# Side-chain substitutions in a nanobody modelled against Limosilactobacillus arsenate reductase

The chosen site on Limosilactobacillus arsenate reductase posed a problem of mixed chemistry. Its helices presented leucines and a proline among charged and polar side chains, so a binder had to cover nonpolar surface while accommodating the polar groups beside it. All structures and effects on binding described here are a model's plausible estimates, not measurements.

Target sequence: MITIYTSHNSNSSRKAKAWLRKYQLPFIEQNVFTAPLSYTAFKEILARTENGTTDIISTRSKAYRQLKPLLDDDLSLRQLYDLIRDYPGLLRRPLIIDERRLQIGYNVDDIRQFLPRKIRRLELIKALRRSAA

Starting nanobody sequence: QVKLQQSGGGLVQPGGSLRLSCAASESSVRSGLWGWYRQAPGNQRELVATIYSETIKAYADSVKGRFTISRDNAKNTVYLQMNNLEPGDTAVYYCNLGKVRRGKLSSDYWGQGTQVTVSS

The predicted pose of the binder on its target:
């Protein structure tokens, strides 16, 4: 089951959901401002990152700039979660996750990782036919 | 509108201690991020300490181990305990409250400033 963690009125979140619907991929949407992450969900997201917490923190956000002194300190995982729960603007959005995969933000090529293998093969065959024409 | 009233400060000998206080006019503190800043003549305002909770605090390297930030939610007050003061700590100290709306920091409110002078 795919879960997408979003915020209201995010263009990237809108594009990600439209793509999932286009390919008829079932998903659960969770707005992190109205339904905060659980600690379990936070750990599951981190487990799928390449570089840990730095992958999911939005360094361009106002929340980051104001909280940066606390984030530069050596926080425990629980402490970091407590900050993110109260200040979800710290999170990069959307976060798209399933049992094995995570995508941070919307990228039209990278989101294809969530396609079933069968669908990806059909798209490859179509692309090769266009190139050979 | 939040108003911050500072108290404490003054003249002290090196090695001495002072406690600064900053009280907010609004009753809720749990929605805000508190901080203490200082500004010496000719310098930019710099962060001294900030507090989210009693277990989530940060300090400038120059004051670590000597200064302690704390808060009393019942009194809407943040404190800065300054121990083992040095002449380099001489500055005007400002408290700051960043209020949160809908999970975003929306405003900065500043106290009036409190002079701390450590004799050379």
């Amino acid at each position: 089951m795919i879960t997408i963690y979003t915020s209201h009125n995010s263009n990237s979140s809108r594009k990600a959901k439209a793509w999932l619907r286009k390919y008829q991929l079932p998903f659960i949407e969770q707005n992190v401002f109205t339904a905060p992450l659980s600690y379990t969900a936070f750990k599951e997201i981190l487990a799928r990152t390449e570089n840990g917490t730095t992958d999911i923190i939005s360094t361009r956000s106002k929340a980051y700039r104001q909280l940066k002194p606390l984030l530069d300190d050596d926080l425990s995982l629980r402490q970091l979660y407590d900050l993110i729960r109260d200040y979800p603007g710290l999170l990069r959005r959307p976060l798209i996750i399933d049992e094995r995969r995570l995508q941070i933000g919307y990228n039209v090529d990278d989101i294809r990782q969530f396609l079933p293998r069968k669908i990806r093969r059909l798209e490859l065959i179509k692309a090769l036919r266009r190139s050979a024409a | 509108q939040v108003k911050l009233q500072q108290s404490g400060g003054g003249l002290v000998q090196p090695g001495g201690s002072l406690r600064l206080s900053c009280a907010a006019s609004e009753s809720s503190v749990r929605s805000g991020l508190w901080g203490w800043y200082r500004q010496a003549p000719g310098n930019q305002r710099e962060l001294v300490a900030t507090i989210y909770s009693e277990t989530i605090k940060a300090y400038a390297d120059s004051v670590k181990g000597r200064f302690t930030i704390s808060r009393d939610n019942a009194k809407n007050t943040v404190y800065l305990q300054m121990n083992n003061l040095e002449p380099g700590d001489t500055a005007v100290y400002y408290c700051n409250l960043g209020k949160v709306r809908r999970g975003k920091l929306s405003s900065d409110y500043w106290g009036q400033g409190t002079q701390v002078t450590v004799s050379s």

Residues are numbered sequentially along each chain, not by an antibody scheme. Substitutions always refer to the nanobody.

## 1. K99Q

K99, in CDR3, had no persistent contact with the target. Replacing it with glutamine left predicted binding essentially unchanged, and the starting design remained the running best. Q99 made no lasting contact either, so the charge here probably mattered little.

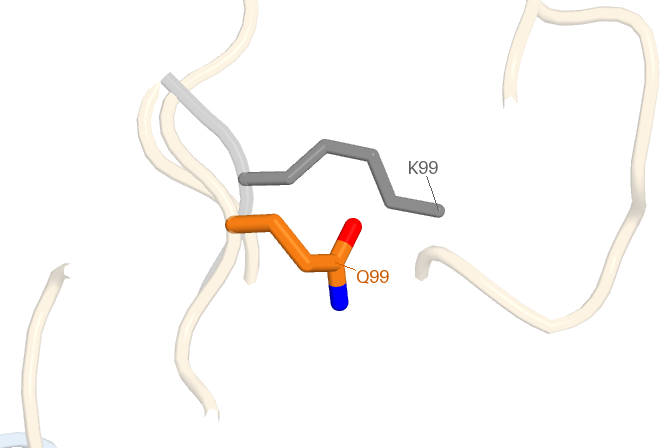
K99Q, with no target residue near enough to draw; close-ups show old side chains in gray, new ones in orange and target residues in blue. These views use one predicted model apiece and draw its polar contacts as dashes; only those that persist from model to model count as bonds in the text.

## 2. G32A, L33V, T50K and T55S

In CDR1, G32 grazed target Y87 and L33 rested on target L67. In CDR2, T50 lay against target L70, and the T55 backbone hydrogen-bonded to target Q79. The variant scored below the running best and could not be placed reliably. A charged lysine beside a leucine was a plausible liability, but no substitution was isolated.

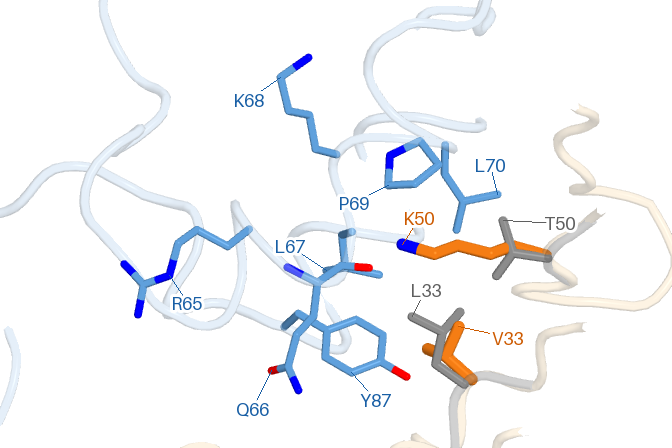
T50K and L33V laid onto the earlier pose, with target R65 through L70 and Y87.

## 3. Y52W

Y52, in CDR2, contacted target L83, D86 and Y87 and hydrogen-bonded to D86. Tryptophan was predicted to be damaging. No dependable pose emerged; the indole may have been too bulky, and it lacked the tyrosine hydroxyl.

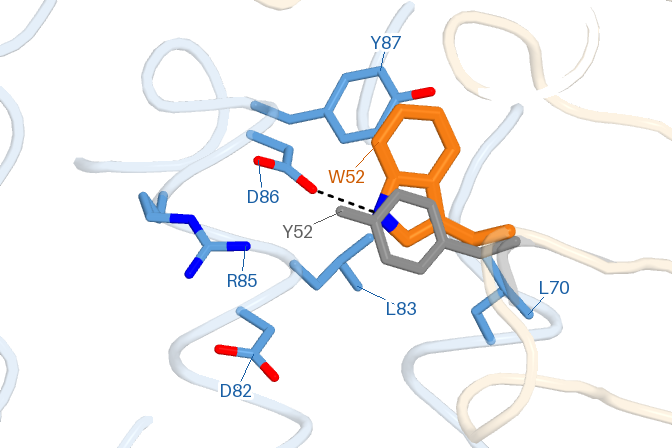
Y52W among target L70, D82, L83, R85, D86 and Y87.

## 4. A58F

The methyl group of A58, in CDR2, sat against target P69 and L70. With phenylalanine, predicted binding was reduced and the pose became uncertain. Although the surface was nonpolar, it probably offered too little room for a ring.

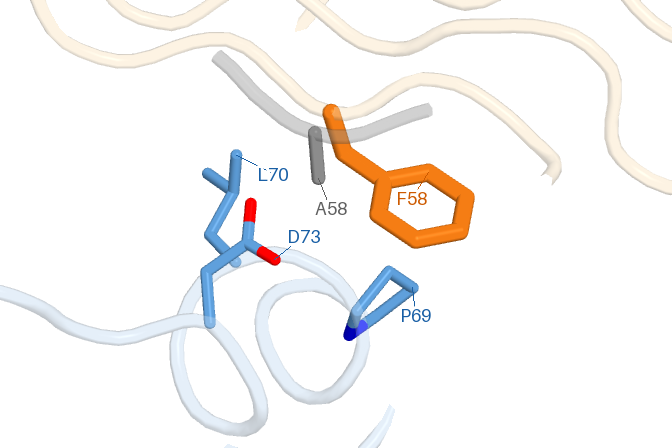
A58F beside target P69, L70 and D73.

## 5. K99Q, V100W and R101E

Of these CDR3 residues, only V100 consistently touched the target, at Y87. The predicted effect was positive, and the variant became the running best. W100 reached target Q66 as well as Y87, while Q99 and E101 stayed out of regular contact. The broader ring or the lower net charge could have helped; only K99Q had been tested alone, without evident effect.

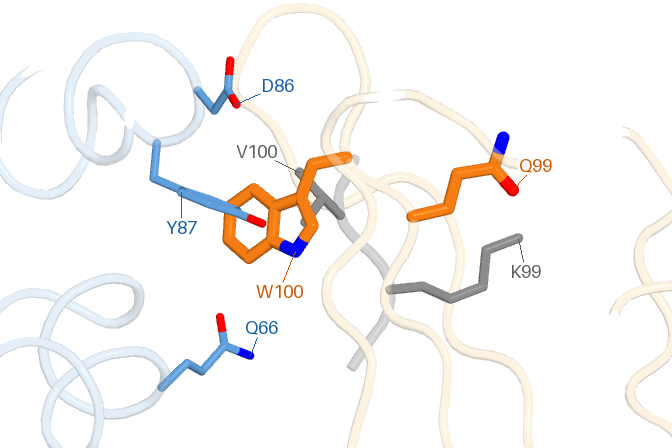
V100W and K99Q with target Q66, D86 and Y87.

## 6. Y52T

In the running best, Y52 lay across target D82, L83, D86 and Y87, hydrogen-bonding to D86 and the D82 backbone. The threonine variant scored far below it and had no reliable pose. Threonine retained a hydroxyl, but was presumably too short to span this surface.

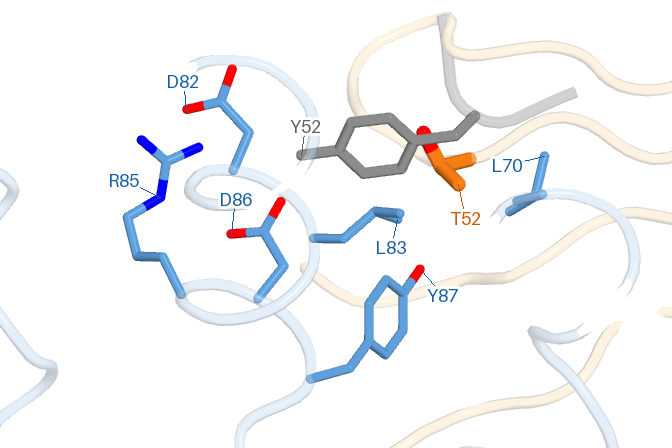
Y52T with target L70, D82, L83, R85, D86 and Y87.

## 7. Y52R, I56T, W100R and K104E

Y52 occupied its site around target D86, and I56, also in CDR2, contacted target L70, Q79 and L83. In CDR3, W100 covered target Q66 and Y87, and K104 leaned on target F33. Predicted binding was greatly reduced, and the model settled on no clear pose. Losing two aromatic rings and an isoleucine probably removed useful packing, though their shares could not be separated.

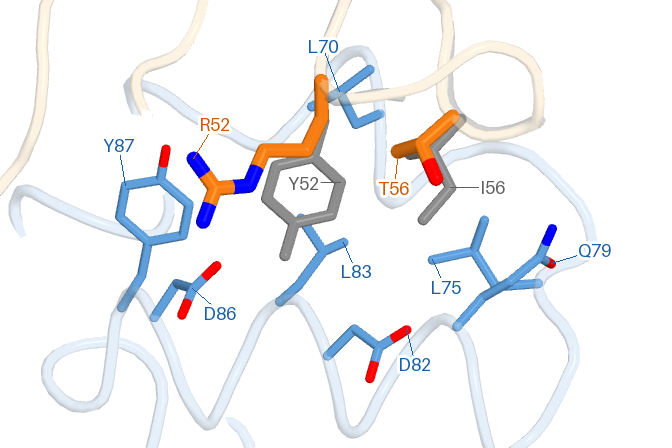
Y52R and I56T laid onto the earlier pose, with target L70, L75, Q79, D82, L83, D86 and Y87.

## 8. L105Y

L105, in CDR3, only brushed target K62 and Q66. Tyrosine was predicted to be advantageous and was carried forward. It packed against both residues, suggesting that in this pose a longer, flat side chain with a polar tip suited their flexible, polar-ended chains.

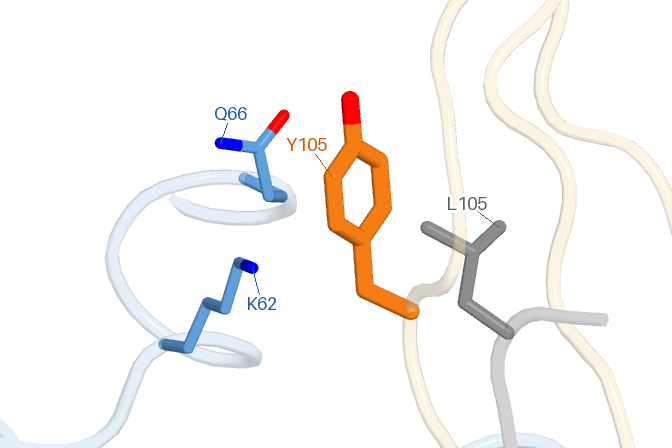
L105Y beside target K62 and Q66.

## 9. Y52V, T55I and I56M

These CDR2 residues lined one target helix: Y52 around D82 and D86, T55 at Q79, and I56 on Q79, L83 and the neighboring L70. The variant scored below the running best. V52 still touched target L83 and Y87 but formed no hydrogen bonds, I55 barely reached Q79, and M56 retained only L83. The nanobody shifted, gaining CDR1 contacts while its L47, T50 and W100 lost theirs with target P69, L70 and Q66, respectively. Nonpolar character alone apparently could not replace the original shapes and hydrogen bonds.

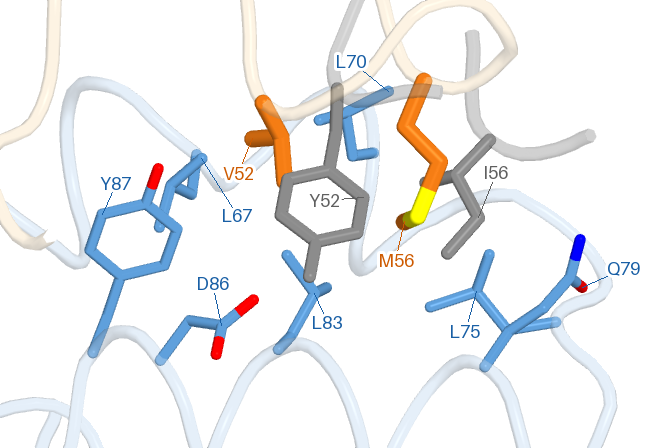
Y52V and I56M with target L67, L70, L75, Q79, L83, D86 and Y87.

## 10. L33Q, Y52L, A58D and R102P

Nanobody L33 contacted target L67, Y52 bonded to target D82 and D86, A58 met target P69 and L70, and R102, in CDR3, grazed target F33. The predicted effect was strongly negative, with no trustworthy pose. Polar groups against leucines, loss of the tyrosine and a proline-constrained loop were all possible causes.

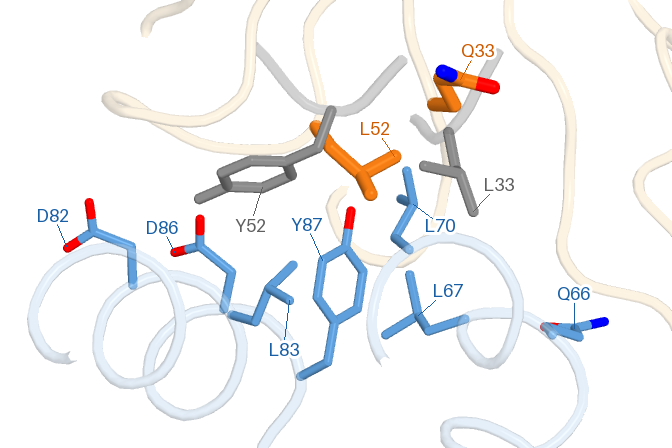
Y52L and L33Q with target Q66, L67, L70, D82, L83, D86 and Y87.

## 11. G32R

G32 made only glancing contact with target Y87. Arginine improved predicted binding and entered the running best, although it too barely reached Y87. Elsewhere, nanobody L33 gained packing on target Q66 and a backbone hydrogen bond to target Y87, and Q99 gained a backbone bond to Q66. W100 lost contact with target A63 and Q66, and K104 with target F33. The benefit may have been indirect, through a change in loop conformation.

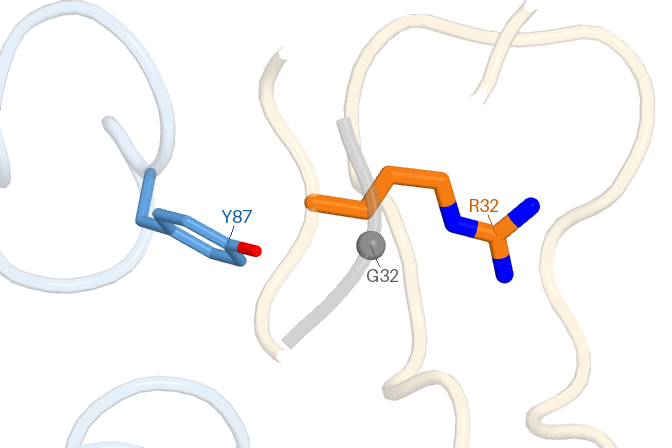
G32R near target Y87.

## 12. I56T, G98T and R102Q

I56 contacted target L70, Q79 and L83, and G98, in CDR3, skimmed target Q66. R102 by now hydrogen-bonded to the backbone of target V32, F33 and R85 and lay against F33, P36 and P88. The combination was predicted to be severely damaging. In a shifted pose, T56 kept only L70, T98 grazed Q66 and Y87, and Q102 disengaged. Nanobody D108 gained a hydrogen bond to target Q66, but the bond from Q99 disappeared. Losing the isoleucine packing and the arginine's several hydrogen-bond donors probably contributed, though neither was tested separately.

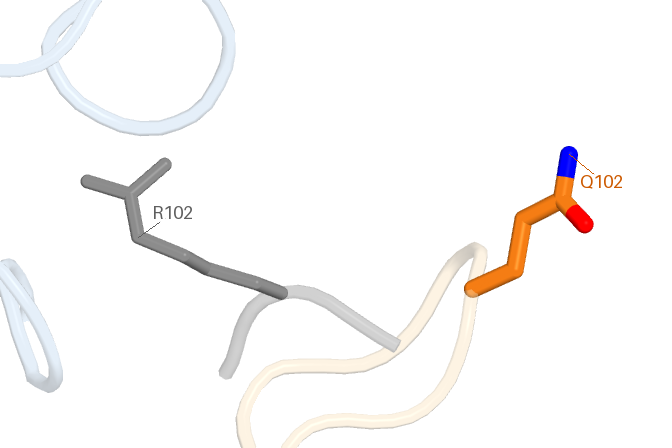
R102Q, with the old binder laid onto the new pose and no target residue close enough to draw.

## 13. L33V

Nanobody L33 touched target Q66 and L67, with a backbone hydrogen bond to target Y87. The valine variant scored above the running best and replaced it. V33 kept that bond and packed against target L67, L70 and Y87, while I56 gained target L75. The shorter branched side chain probably seated better in this nonpolar patch. Variant 2 had also contained L33V, so its decline likely reflected the accompanying substitutions or the earlier background.

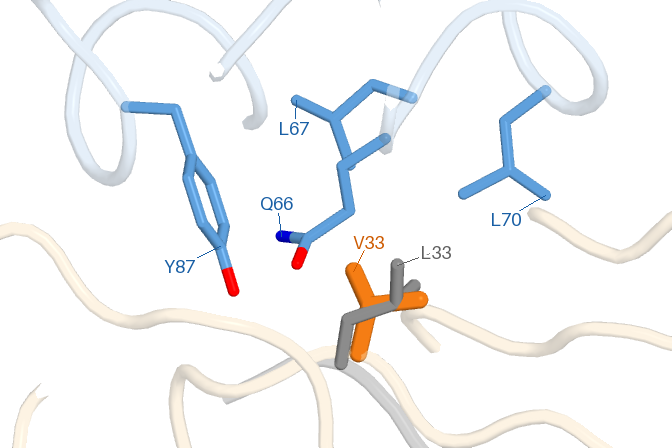
L33V among target Q66, L67, L70 and Y87.

## 14. S106T

S106, in CDR3, had no lasting target contact. Predicted binding was reduced with threonine, which also stayed clear of the target. The pose moved: nanobody R32 gained a salt bridge to target D86, and W100 and Y105 regained packing, but V33 and Q99 lost their backbone hydrogen bonds and E101 left target F33. Direct contacts at position 106 did not explain this; the added branch may have disturbed the loop.

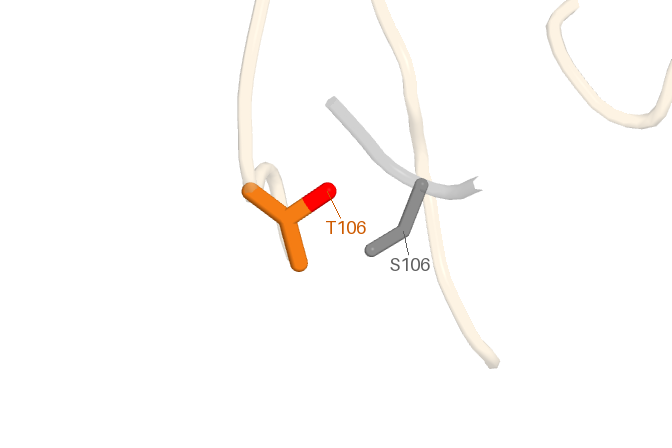
S106T, with the old binder laid onto the new pose and no target residue within drawing range.

## 15. R30S, Q99F, W100S and Y105L

Q99 hydrogen-bonded through its backbone to target Q66, whereas R30, in CDR1, and by now W100 and Y105 lacked regular contacts. The predicted effect was positive, making this the running best. F99 packed against target K62, A63, Q66 and Y87, with backbone bonds to Q66 and Y87. S100 grazed Y87, S30 and L105 remained unengaged, and Y52 lost its packing on Y87. F99 was the most visible change, but could not be credited alone.

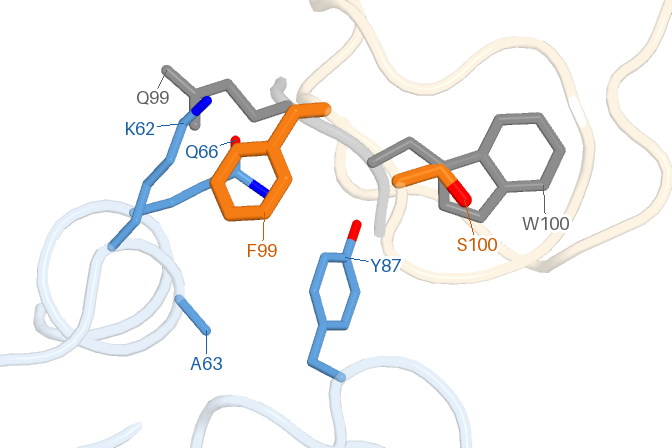
Q99F and W100S with target K62, A63, Q66 and Y87.

## 16. F99R

F99 lay among target K62, A63, Q66 and Y87. Arginine was predicted to be tolerated, scoring about level, and phenylalanine was retained. R99 lost the packing and brought a like charge near K62, yet kept both backbone hydrogen bonds. Those bonds may therefore have mattered more than the ring.

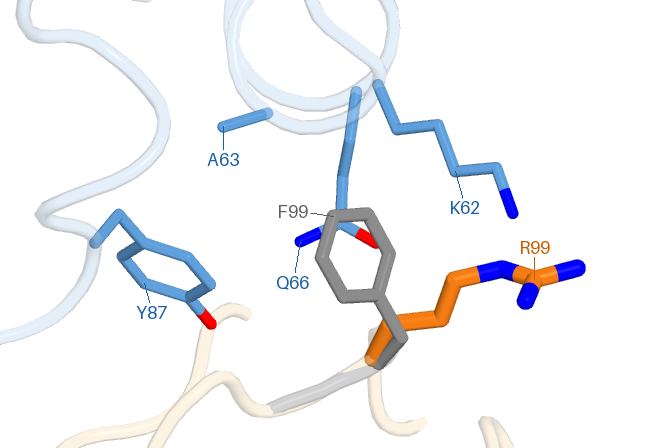
F99R with target K62, A63, Q66 and Y87.

## What the predictions favored

Variant 15 was the overall best, scoring far above the start with a confidently modelled interface. Its net substitutions were R30S, G32R, L33V, K99F, V100S and R101E.

Final nanobody sequence: QVKLQQSGGGLVQPGGSLRLSCAASESSVSSRVWGWYRQAPGNQRELVATIYSETIKAYADSVKGRFTISRDNAKNTVYLQMNNLEPGDTAVYYCNLGFSERGKLSSDYWGQGTQVTVSS

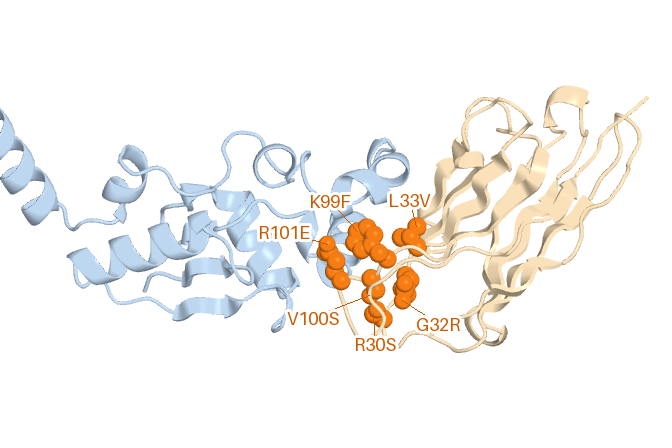
The final complex, with the target pale blue, the binder pale orange and side chains differing from the start as orange spheres.

The predictions favored compact, largely nonpolar side chains over target L67, P69, L70 and L83, supplied by nanobody V33, L47, T50, I56 and A58. They favored tyrosine at nanobody position 52, combining ring packing with hydrogen bonds to target D82, R85 and D86; every variant replacing it scored lower.

In CDR3, R102 bonded to target backbone at V32, F33 and R85, and E101 to that of target G89, although neither was tested alone. Backbone hydrogen bonds from nanobody positions 33, 55 and 99 engaged target Y87, Q79 and Q66. Position 99 accepted phenylalanine or arginine, and aromatics at 100 and 105 appeared dispensable once disengaged. Away from direct packing, arginine was preferred to glycine at 32, and serine to threonine at 106.

The predictions argued against replacing Y52 or placing a ring at 58 and, less certainly because the substitutions were combined, against shortening R102 or setting more polar side chains on the target's leucines.